# Shaping a minibinder against a cyclo-ligase

A lone tryptophan sits in a loop at this site on 5-formyltetrahydrofolate cyclo-ligase from Brevibacterium, accompanied by nonpolar side chains and several arginines. Facing the site is a 68-residue minibinder built from a helix and several strands. All structures and outcomes here are computed predictions, and real binding may differ.

Target sequence: MRPAAVVGYAALPGEPSLDAALRMLLRTQTPVLLPATRKGEPLQLGQVTGPLDDLPRGTWDIREPADPLPAPEALGQVPDADAAGDGETILVLVPGLSYDTRGIRLGNGGGFYDRTFGPQGQFADGPLERLRARLRFVGVCWDEERTDGLPRAAWDLTVRAVLTETGTHLVSSDT

Starting binder: DVFVEDVDDDNVFIILFLFNEIFGEPVKVDDDDDDDDDDTYVYVFEYEDFIFIIIPTPNRGFIIPYPR

Predicted starting complex, target first:
Amino acid sequence: MRPAAVVGYAALPGEPSLDAALRMLLRTQTPVLLPATRKGEPLQLGQVTGPLDDLPRGTWDIREPADPLPAPEALGQVPDADAAGDGETILVLVPGLSYDTRGIRLGNGGGFYDRTFGPQGQFADGPLERLRARLRFVGVCWDEERTDGLPRAAWDLTVRAVLTETGTHLVSSDT
Amino acid sequence: DVFVEDVDDDNVFIILFLFNEIFGEPVKVDDDDDDDDDDTYVYVFEYEDFIFIIIPTPNRGFIIPYPR
């Protein structure tokens, strides 16, 4: 099922790079959004409309979208699914320092994804429930970065699958 | 349209995931040198009017190469 859009990331050193995959998506005219960070705030998102290498550099000298918006506004511009159900989901690829088998993520300490997408984040408002339901979160890390028993806080974003170079690892349904 | 990408071997999995989840299974095309015992191949993705040829490049870069 083709997603309505893909939210990627501009990889930090040591993270799996999405660049080739994002370029392929852009060539097929699949909407691609990238995050922009603002200290102490949820992520902003912007759609990528030109070459990745032309994007401005922001925090940590990583590429960011040129015209970022608050995440609910940016994702709210993504078209609804058609009658065949194509474009029902928005795929969100989430980087992490580590993931465990329950989908718990160890981030870099900024809390940006948690404040944006976590259960108490921007999409926890009732009016945004329908948009929140379109989001499918997939963690991305190297296989050696998977572990057991990361600490969980109630506000942390969790993912339902983790993608590594060894494959797609579905999360145990243990809540 | 035909697009060719040289992709670090370590990062090919992201492309495989996206196309397998979104666009369908790629076709592996073996190197057709029948005397070559290396299992080198490319991935060919066909979607609508697009053909993507992904050439995995050995990236001898080490995910944890140094200090052990």
């Amino acid at each position: 099922m083709r997603p309505a859009a893909v939210v990627g990331y501009a990889a930090l050193p040591g993270e799996p790079s999405l660049d080739a995959a994002l370029r392929m998506l852009l060539r097929t005219q699949t909407p691609v959004l990238l995050p922009a960070t603002r200290k102490g705030e949820p992520l902003q998102l912007g759609q990528v409309t030109g070459p990745l290498d032309d994007l401005p550099r922001g925090t940590w000298d990583i590429r960011e979208p040129a015209d970022p918006l608050p995440a609910p506004e940016a994702l709210g511009q993504v078209p609804d699914a058609d009658a065949a159900g194509d474009g029902e989901t928005i795929l969100v690829l989430v980087p992490g320092l580590s993931y465990d088998t329950r989908g718990i993520r160890l981030g870099n300490g900024g809390g940006f994804y948690d404040r944006t997408f976590g259960p108490q984040g921007q999409f926890a408002d009732g009016p945004l429930e329908r948009l929140r339901a379109r989001l499918r979160f997939v963690g991305v890390c190297w296989d050696e970065e998977r572990t057991d028993g990361l600490p969980r806080a109630a506000w942390d974003l969790t993912v339902r699958a983790v993608l590594t170079e060894t494959g797609t690892h579905l999360v145990s349904s243990d809540t | 349209d035909v697009f060719v990408e040289d992709v670090d071997d370590d990062n090919v999995f992201i492309i495989l995931f996206l196309f397998n989840e979104i666009f369908g299974e790629p076709v592996k095309v073996d190197d057709d040198d029948d005397d070559d015992d290396d299992d080198t191949y490319v991935y060919v993705f066909e979607y609508e009017d697009f053909i993507f040829i992904i050439i995995p490049t050995p990236n001898r870069g080490f995910i944890i190469p140094y200090p052990r």

Edits always refer to the binder, and each design is compared with the current lead, initially the starting binder.

## Design 1: I15Y/E21P

The binder bearing I15Y/E21P is predicted to stick less well than the current lead. In the binder's helix, I15 rests against target A21 and M24, while E21 forms a salt bridge with target R136. The variant has no reliable pose. Tyrosine may crowd the site, or proline may disrupt the helix.

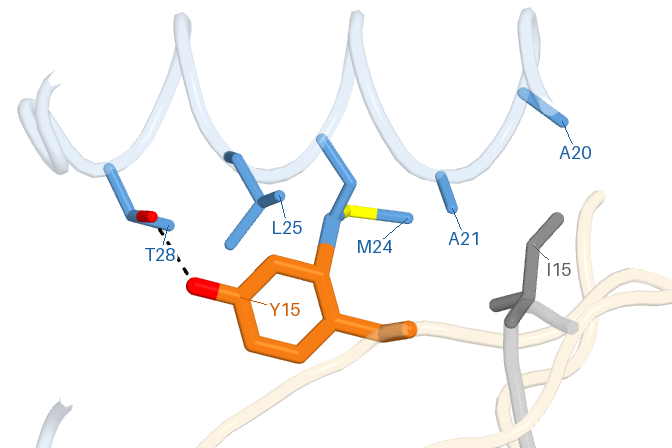
I15Y near target A21 and M24, with the old side chain gray, the new one orange and target residues blue. In every panel, a dashed line is a polar contact in that particular model; a bond that most other predictions lack is treated as absent in the text.

## Design 2: F23E/F50N

With F23E/F50N, the predicted result is weaker binding. Helix residue F23 covers target L25, and strand residue F50 lies against target R27 and T28. No convincing pose emerges with polar replacements, perhaps because too much nonpolar contact disappears.

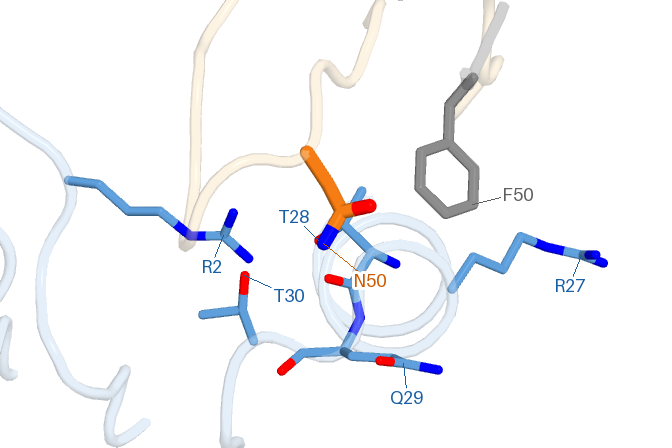
F50N overlaid on the earlier pose, near target R2, R27 and T28.

## Design 3: F17N/Y47A

The model reports greatly improved binding for F17N/Y47A, which becomes the current lead. In the helix, F17 touched target V138 and L163; asparagine meets L163 and G167 and hydrogen-bonds to the target's T164 backbone. Strand residue 47 loses its hydrogen bond to target R2 and its contact with T28.

The binder shifts, bringing its N11 and I14 against target W142. Either smaller side chain could permit this new seating.

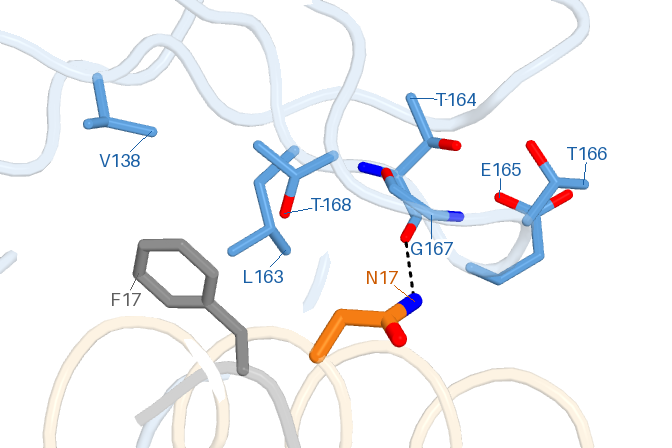
F17N beside target L163, T164 and G167.

## Design 4: A47G

For A47G, the model expects binding to hold, and the lead is unchanged. Alanine only grazes target R2, and glycine makes no lasting contact, so this methyl group probably contributes little.

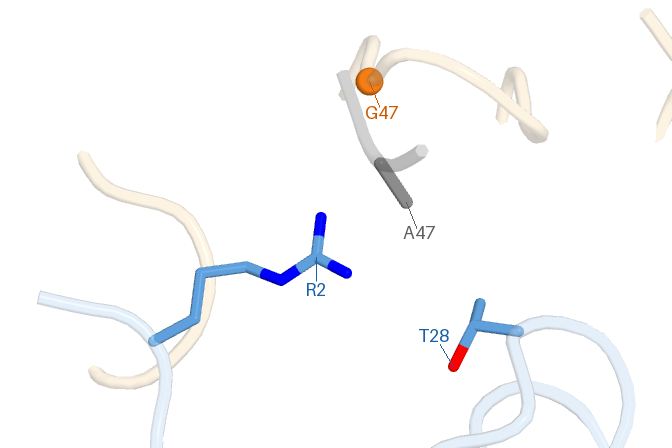
A47G near target R2 and T28.

## Design 5: V12L/N17Q

V12L/N17Q appears to impair predicted binding and is dropped. Helix position 12 has no consistent target contact in either form. Glutamine at 17 still touches target L163 and G167, but hydrogen-bonds to T168 instead of the T164 backbone. Its extra carbon may misplace the amide, although V12L could act indirectly.

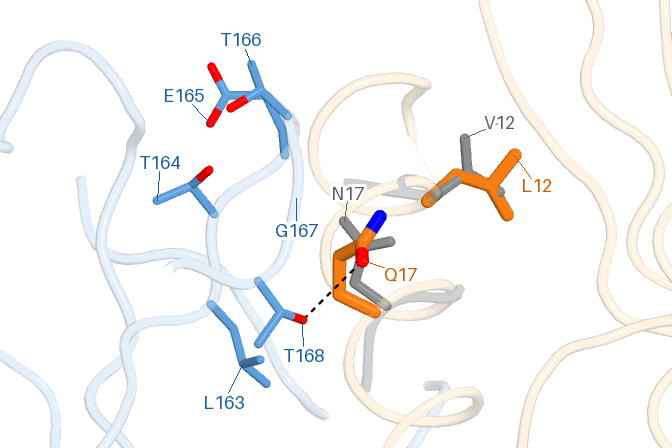
N17Q and V12L, with target L163, T164 and T168.

## Design 6: I22V/F23L

The computed verdict on I22V/F23L is a large loss of binding. The lead's helix sets I22 against target P3, L25 and L91, and F23 against target R2 and L25. The variant yields no dependable pose. Both replacements are nonpolar but smaller, suggesting that this patch needs filling.

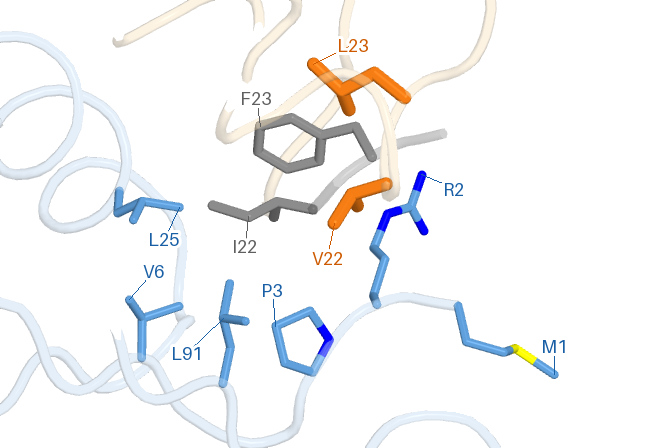
I22V/F23L overlaid on the earlier pose, near target P3, L25 and L91.

## Design 7: N11T

The binder bearing N11T is expected to stick better, and it becomes the current lead. In the helix, asparagine touched target S17 and W142 and hydrogen-bonded to the S17 backbone. Threonine merely brushes both, while binder I15 gains contact with target A20. The local contacts do not explain the improvement.

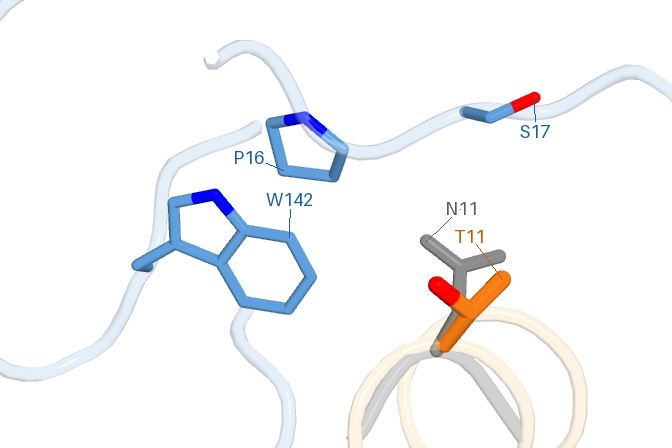
N11T beside target S17 and W142.

## Design 8: I14V/P65L

With I14V/P65L, the predicted result is stronger binding, and both edits carry forward. At helix position 14, valine retains target P16, W142 and E165 but releases L163 and T164. At strand position 65, leucine adds target T28 to proline's contacts with M24 and R27. Binder F3 also reaches target M24 and R27.

Leucine offers a longer nonpolar side chain and the backbone NH that proline lacks, which may suit a strand. The two edits' contributions remain unseparated.

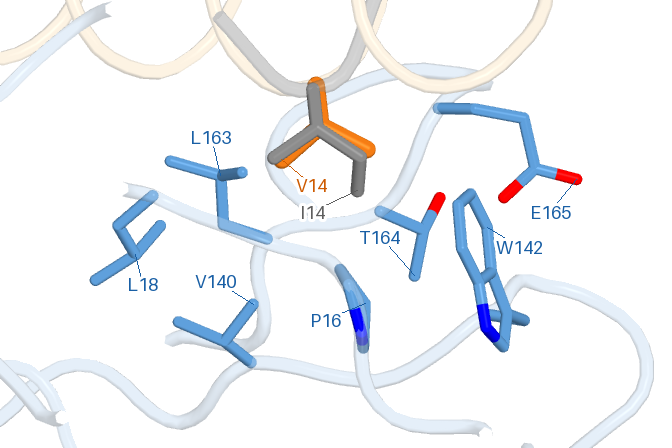
I14V among target P16, W142 and E165.

## Design 9: F13S/F50Y

The model reports essentially unaltered binding for F13S/F50Y, so the lead stays. Serine at helix position 13 still touches target E165, suggesting that the ring is dispensable. Y50 keeps contact with target T28 and hydrogen-bonds to R2, but binder D49 loses its salt bridge to that arginine, possibly an even trade.

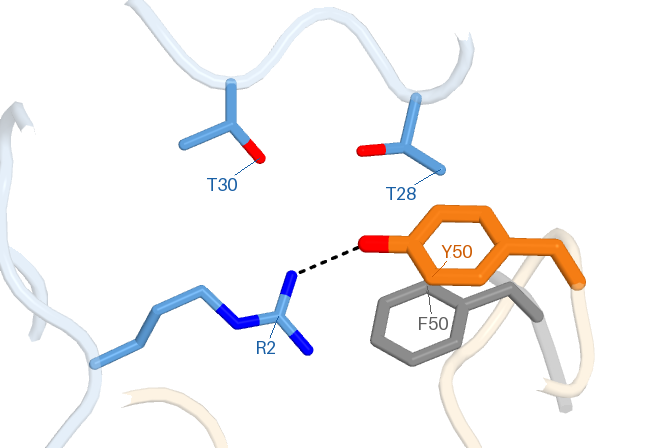
F50Y near target R2 and T28.

## Design 10: N17F/I63W

For N17F/I63W, the model expects binding to fall sharply, and the pair is dropped. Phenylalanine returns to target V138 and L163, forfeiting the T164 backbone bond. At strand position 63, tryptophan adds target R27 to isoleucine's M24 contact.

The binder shifts: its V14 leaves target P16 and W142, and its F13 takes over, as in the starting pose. That implicates the ring at 17, without clearing W63.

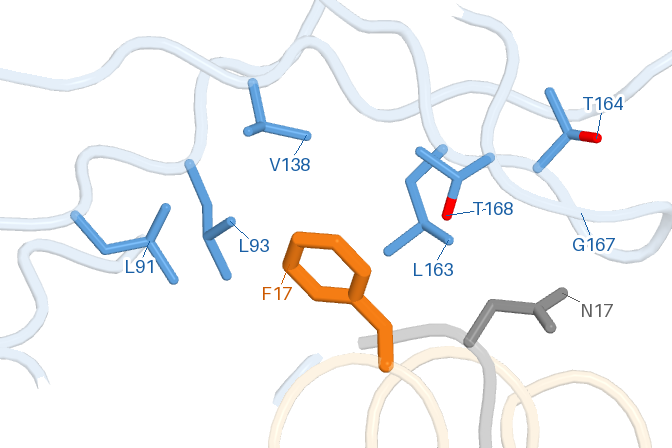
N17F near target V138, L163 and T164.

## Design 11: E21I/I22L

E21I/I22L appears to leave predicted binding about the same and is not kept. Isoleucine at 21 exchanges a salt bridge to target R136 and a hydrogen bond to T168 for nonpolar contact with L91 and T168. L22 touches the same target residues as I22, consistent with their equal size.

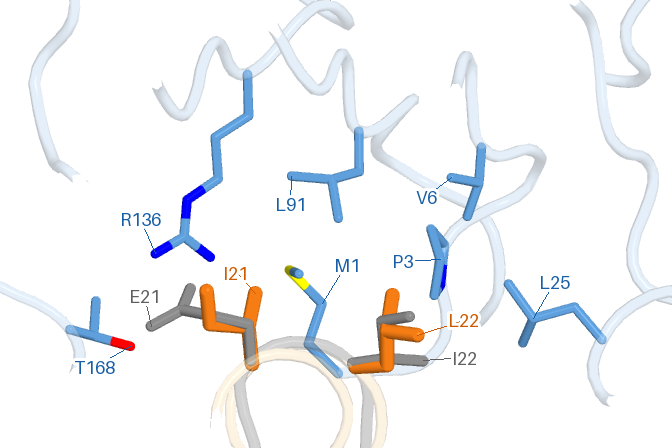
E21I/I22L beside target P3, L25, L91 and R136.

## Design 12: E5M/F13S

The computed verdict on E5M/F13S is a steep loss of binding, with no trustworthy pose. The lead's F13 touches target E165. Its strand residue E5 lies across target A20, R23 and M24, forming salt bridges with R23 and R27. Since F13S was tolerated alongside F50Y, losing glutamate's charge is the likelier cause.

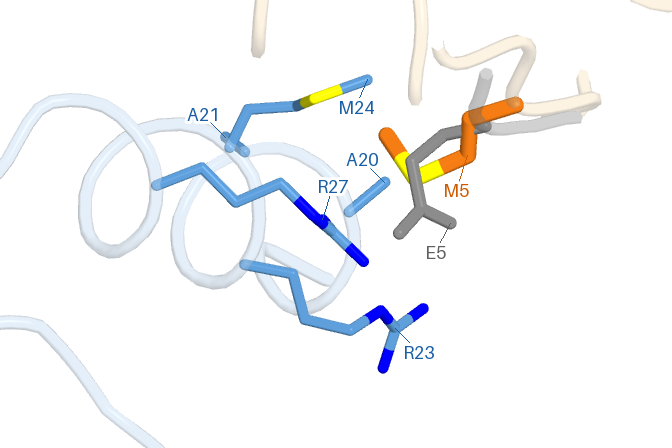
E5M overlaid on the earlier pose, near target R23, M24 and R27.

## Design 13: E21I/F50Y

The binder bearing E21I/F50Y is predicted to stick about as well as the current lead, which stays. I21 again swaps polar bonds for contact with target L91. Y50 touches target T28 but makes no hydrogen bond to R2 this time, so that bond seems optional.

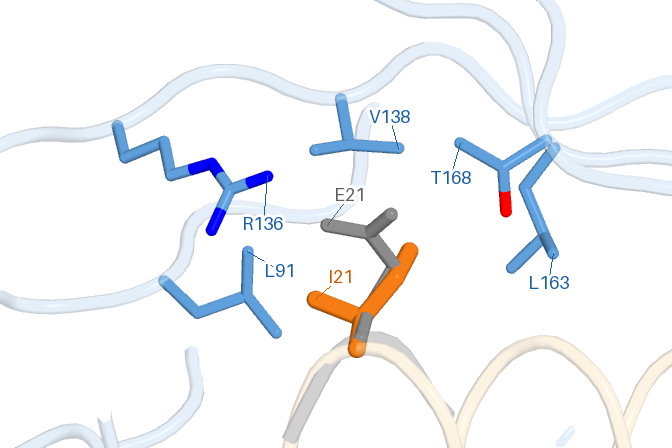
E21I near target L91, R136 and T168.

## Design 14: E21Q/F50S

With E21Q/F50S, the predicted result is little change in binding, and neither edit is kept. Glutamine hydrogen-bonds to target R136 and T168 without a charge. Serine at 50 loses the ring's contact with target R2 and scarcely reaches T28. This tolerance hints that F23E was the costlier edit in design 2, although the lead has since changed.

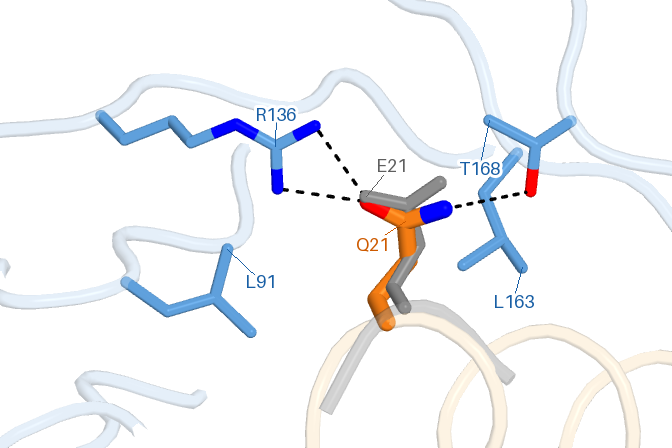
E21Q beside target R136 and T168.

## Design 15: V7Y/L65S

The model reports impaired binding for V7Y/L65S, which is dropped. At strand position 7, valine only skims target A20; tyrosine rests on it and hydrogen-bonds to R23. S65 hydrogen-bonds to target R27 but gives up leucine's contacts with M24 and T28. Binder F3 and E5 also leave target M24. The new polar bonds may not repay that lost coverage.

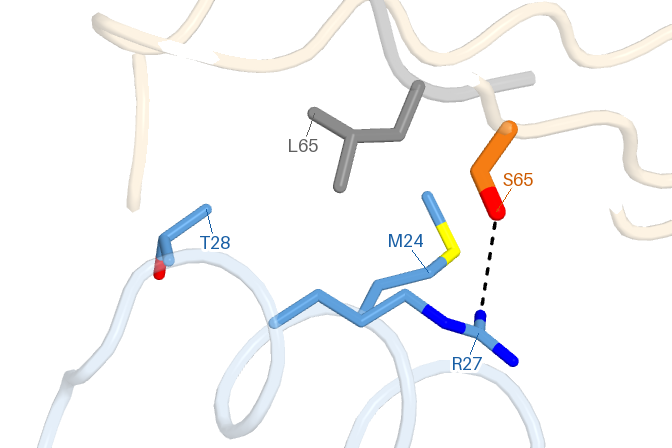
L65S near target M24, R27 and T28.

## Design 16: T11S/F52D

For T11S/F52D, the model expects binding to drop steeply, leaving the lead in place. Serine at 11, like threonine, just brushes target S17 and W142. Strand residue F52 covers target M24 and T28, whereas aspartate makes no stable contact. Replacing a ring with a short, charged group beside methionine is the more plausible culprit.

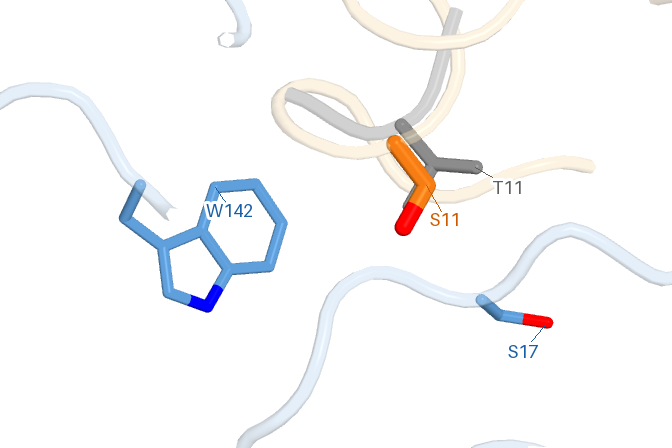
T11S beside target S17 and W142.

## Design 17: E21I

E21I appears to have no real effect on predicted binding and is not kept. Alone, it repeats the exchange of polar bonds with target R136 and T168 for nonpolar contact with L91 and T168. This mixed surface seems to accept either chemistry.

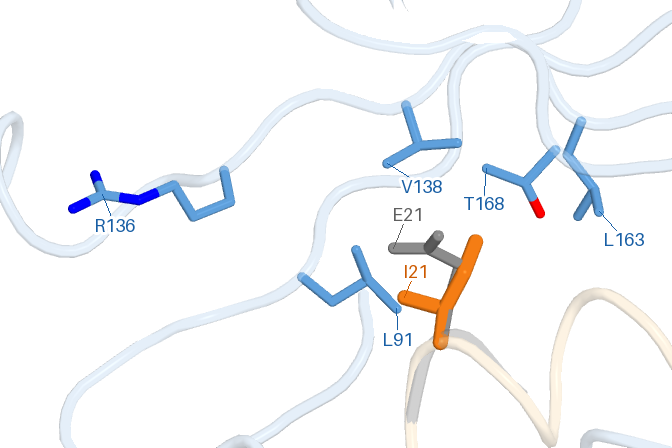
E21I among target L91, R136 and T168.

## The resulting binder

Design 8 is the best overall. It carries N11T/I14V/F17N/Y47A/P65L, has a confidently modelled interface, and is predicted to bind far better than the start.

Final sequence: DVFVEDVDDDTVFVILNLFNEIFGEPVKVDDDDDDDDDDTYVYVFEAEDFIFIIIPTPNRGFIILYPR

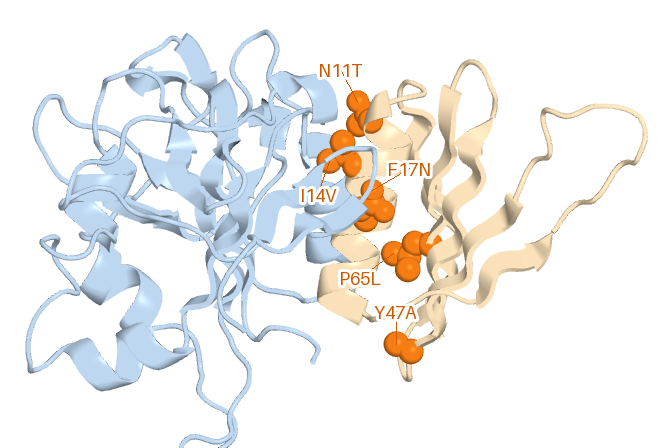
The final complex, with the target pale blue, the binder pale orange and changed side chains as orange spheres.

## What this target wants

On the binder's helix, the predictions favor a compact polar residue at 17, where asparagine reaches the target's T164 backbone. They favor threonine over asparagine at 11, and accommodate valine at 14 against target W142. Around target L25, they favor substantial nonpolar side chains: isoleucine or leucine at 22 and phenylalanine at 23.

On the strands, the predictions favor covering target M24 with nonpolar residues, notably F52 and L65, supported by F3 and I63. Glutamate at 5 complements target R23 and R27. Position 47 can be small, while 13, 21 and 50 tolerate varied chemistry.

The designs predicted to bind worse suggest avoiding larger residues at 17, shrinking 22 and 23 together, removing the charge at 5, or putting small polar groups at 52 or 65. Tyrosine at 15 combined with proline at 21 is also disfavored. Because these warnings come from paired edits, assigning any to a single position remains an inference.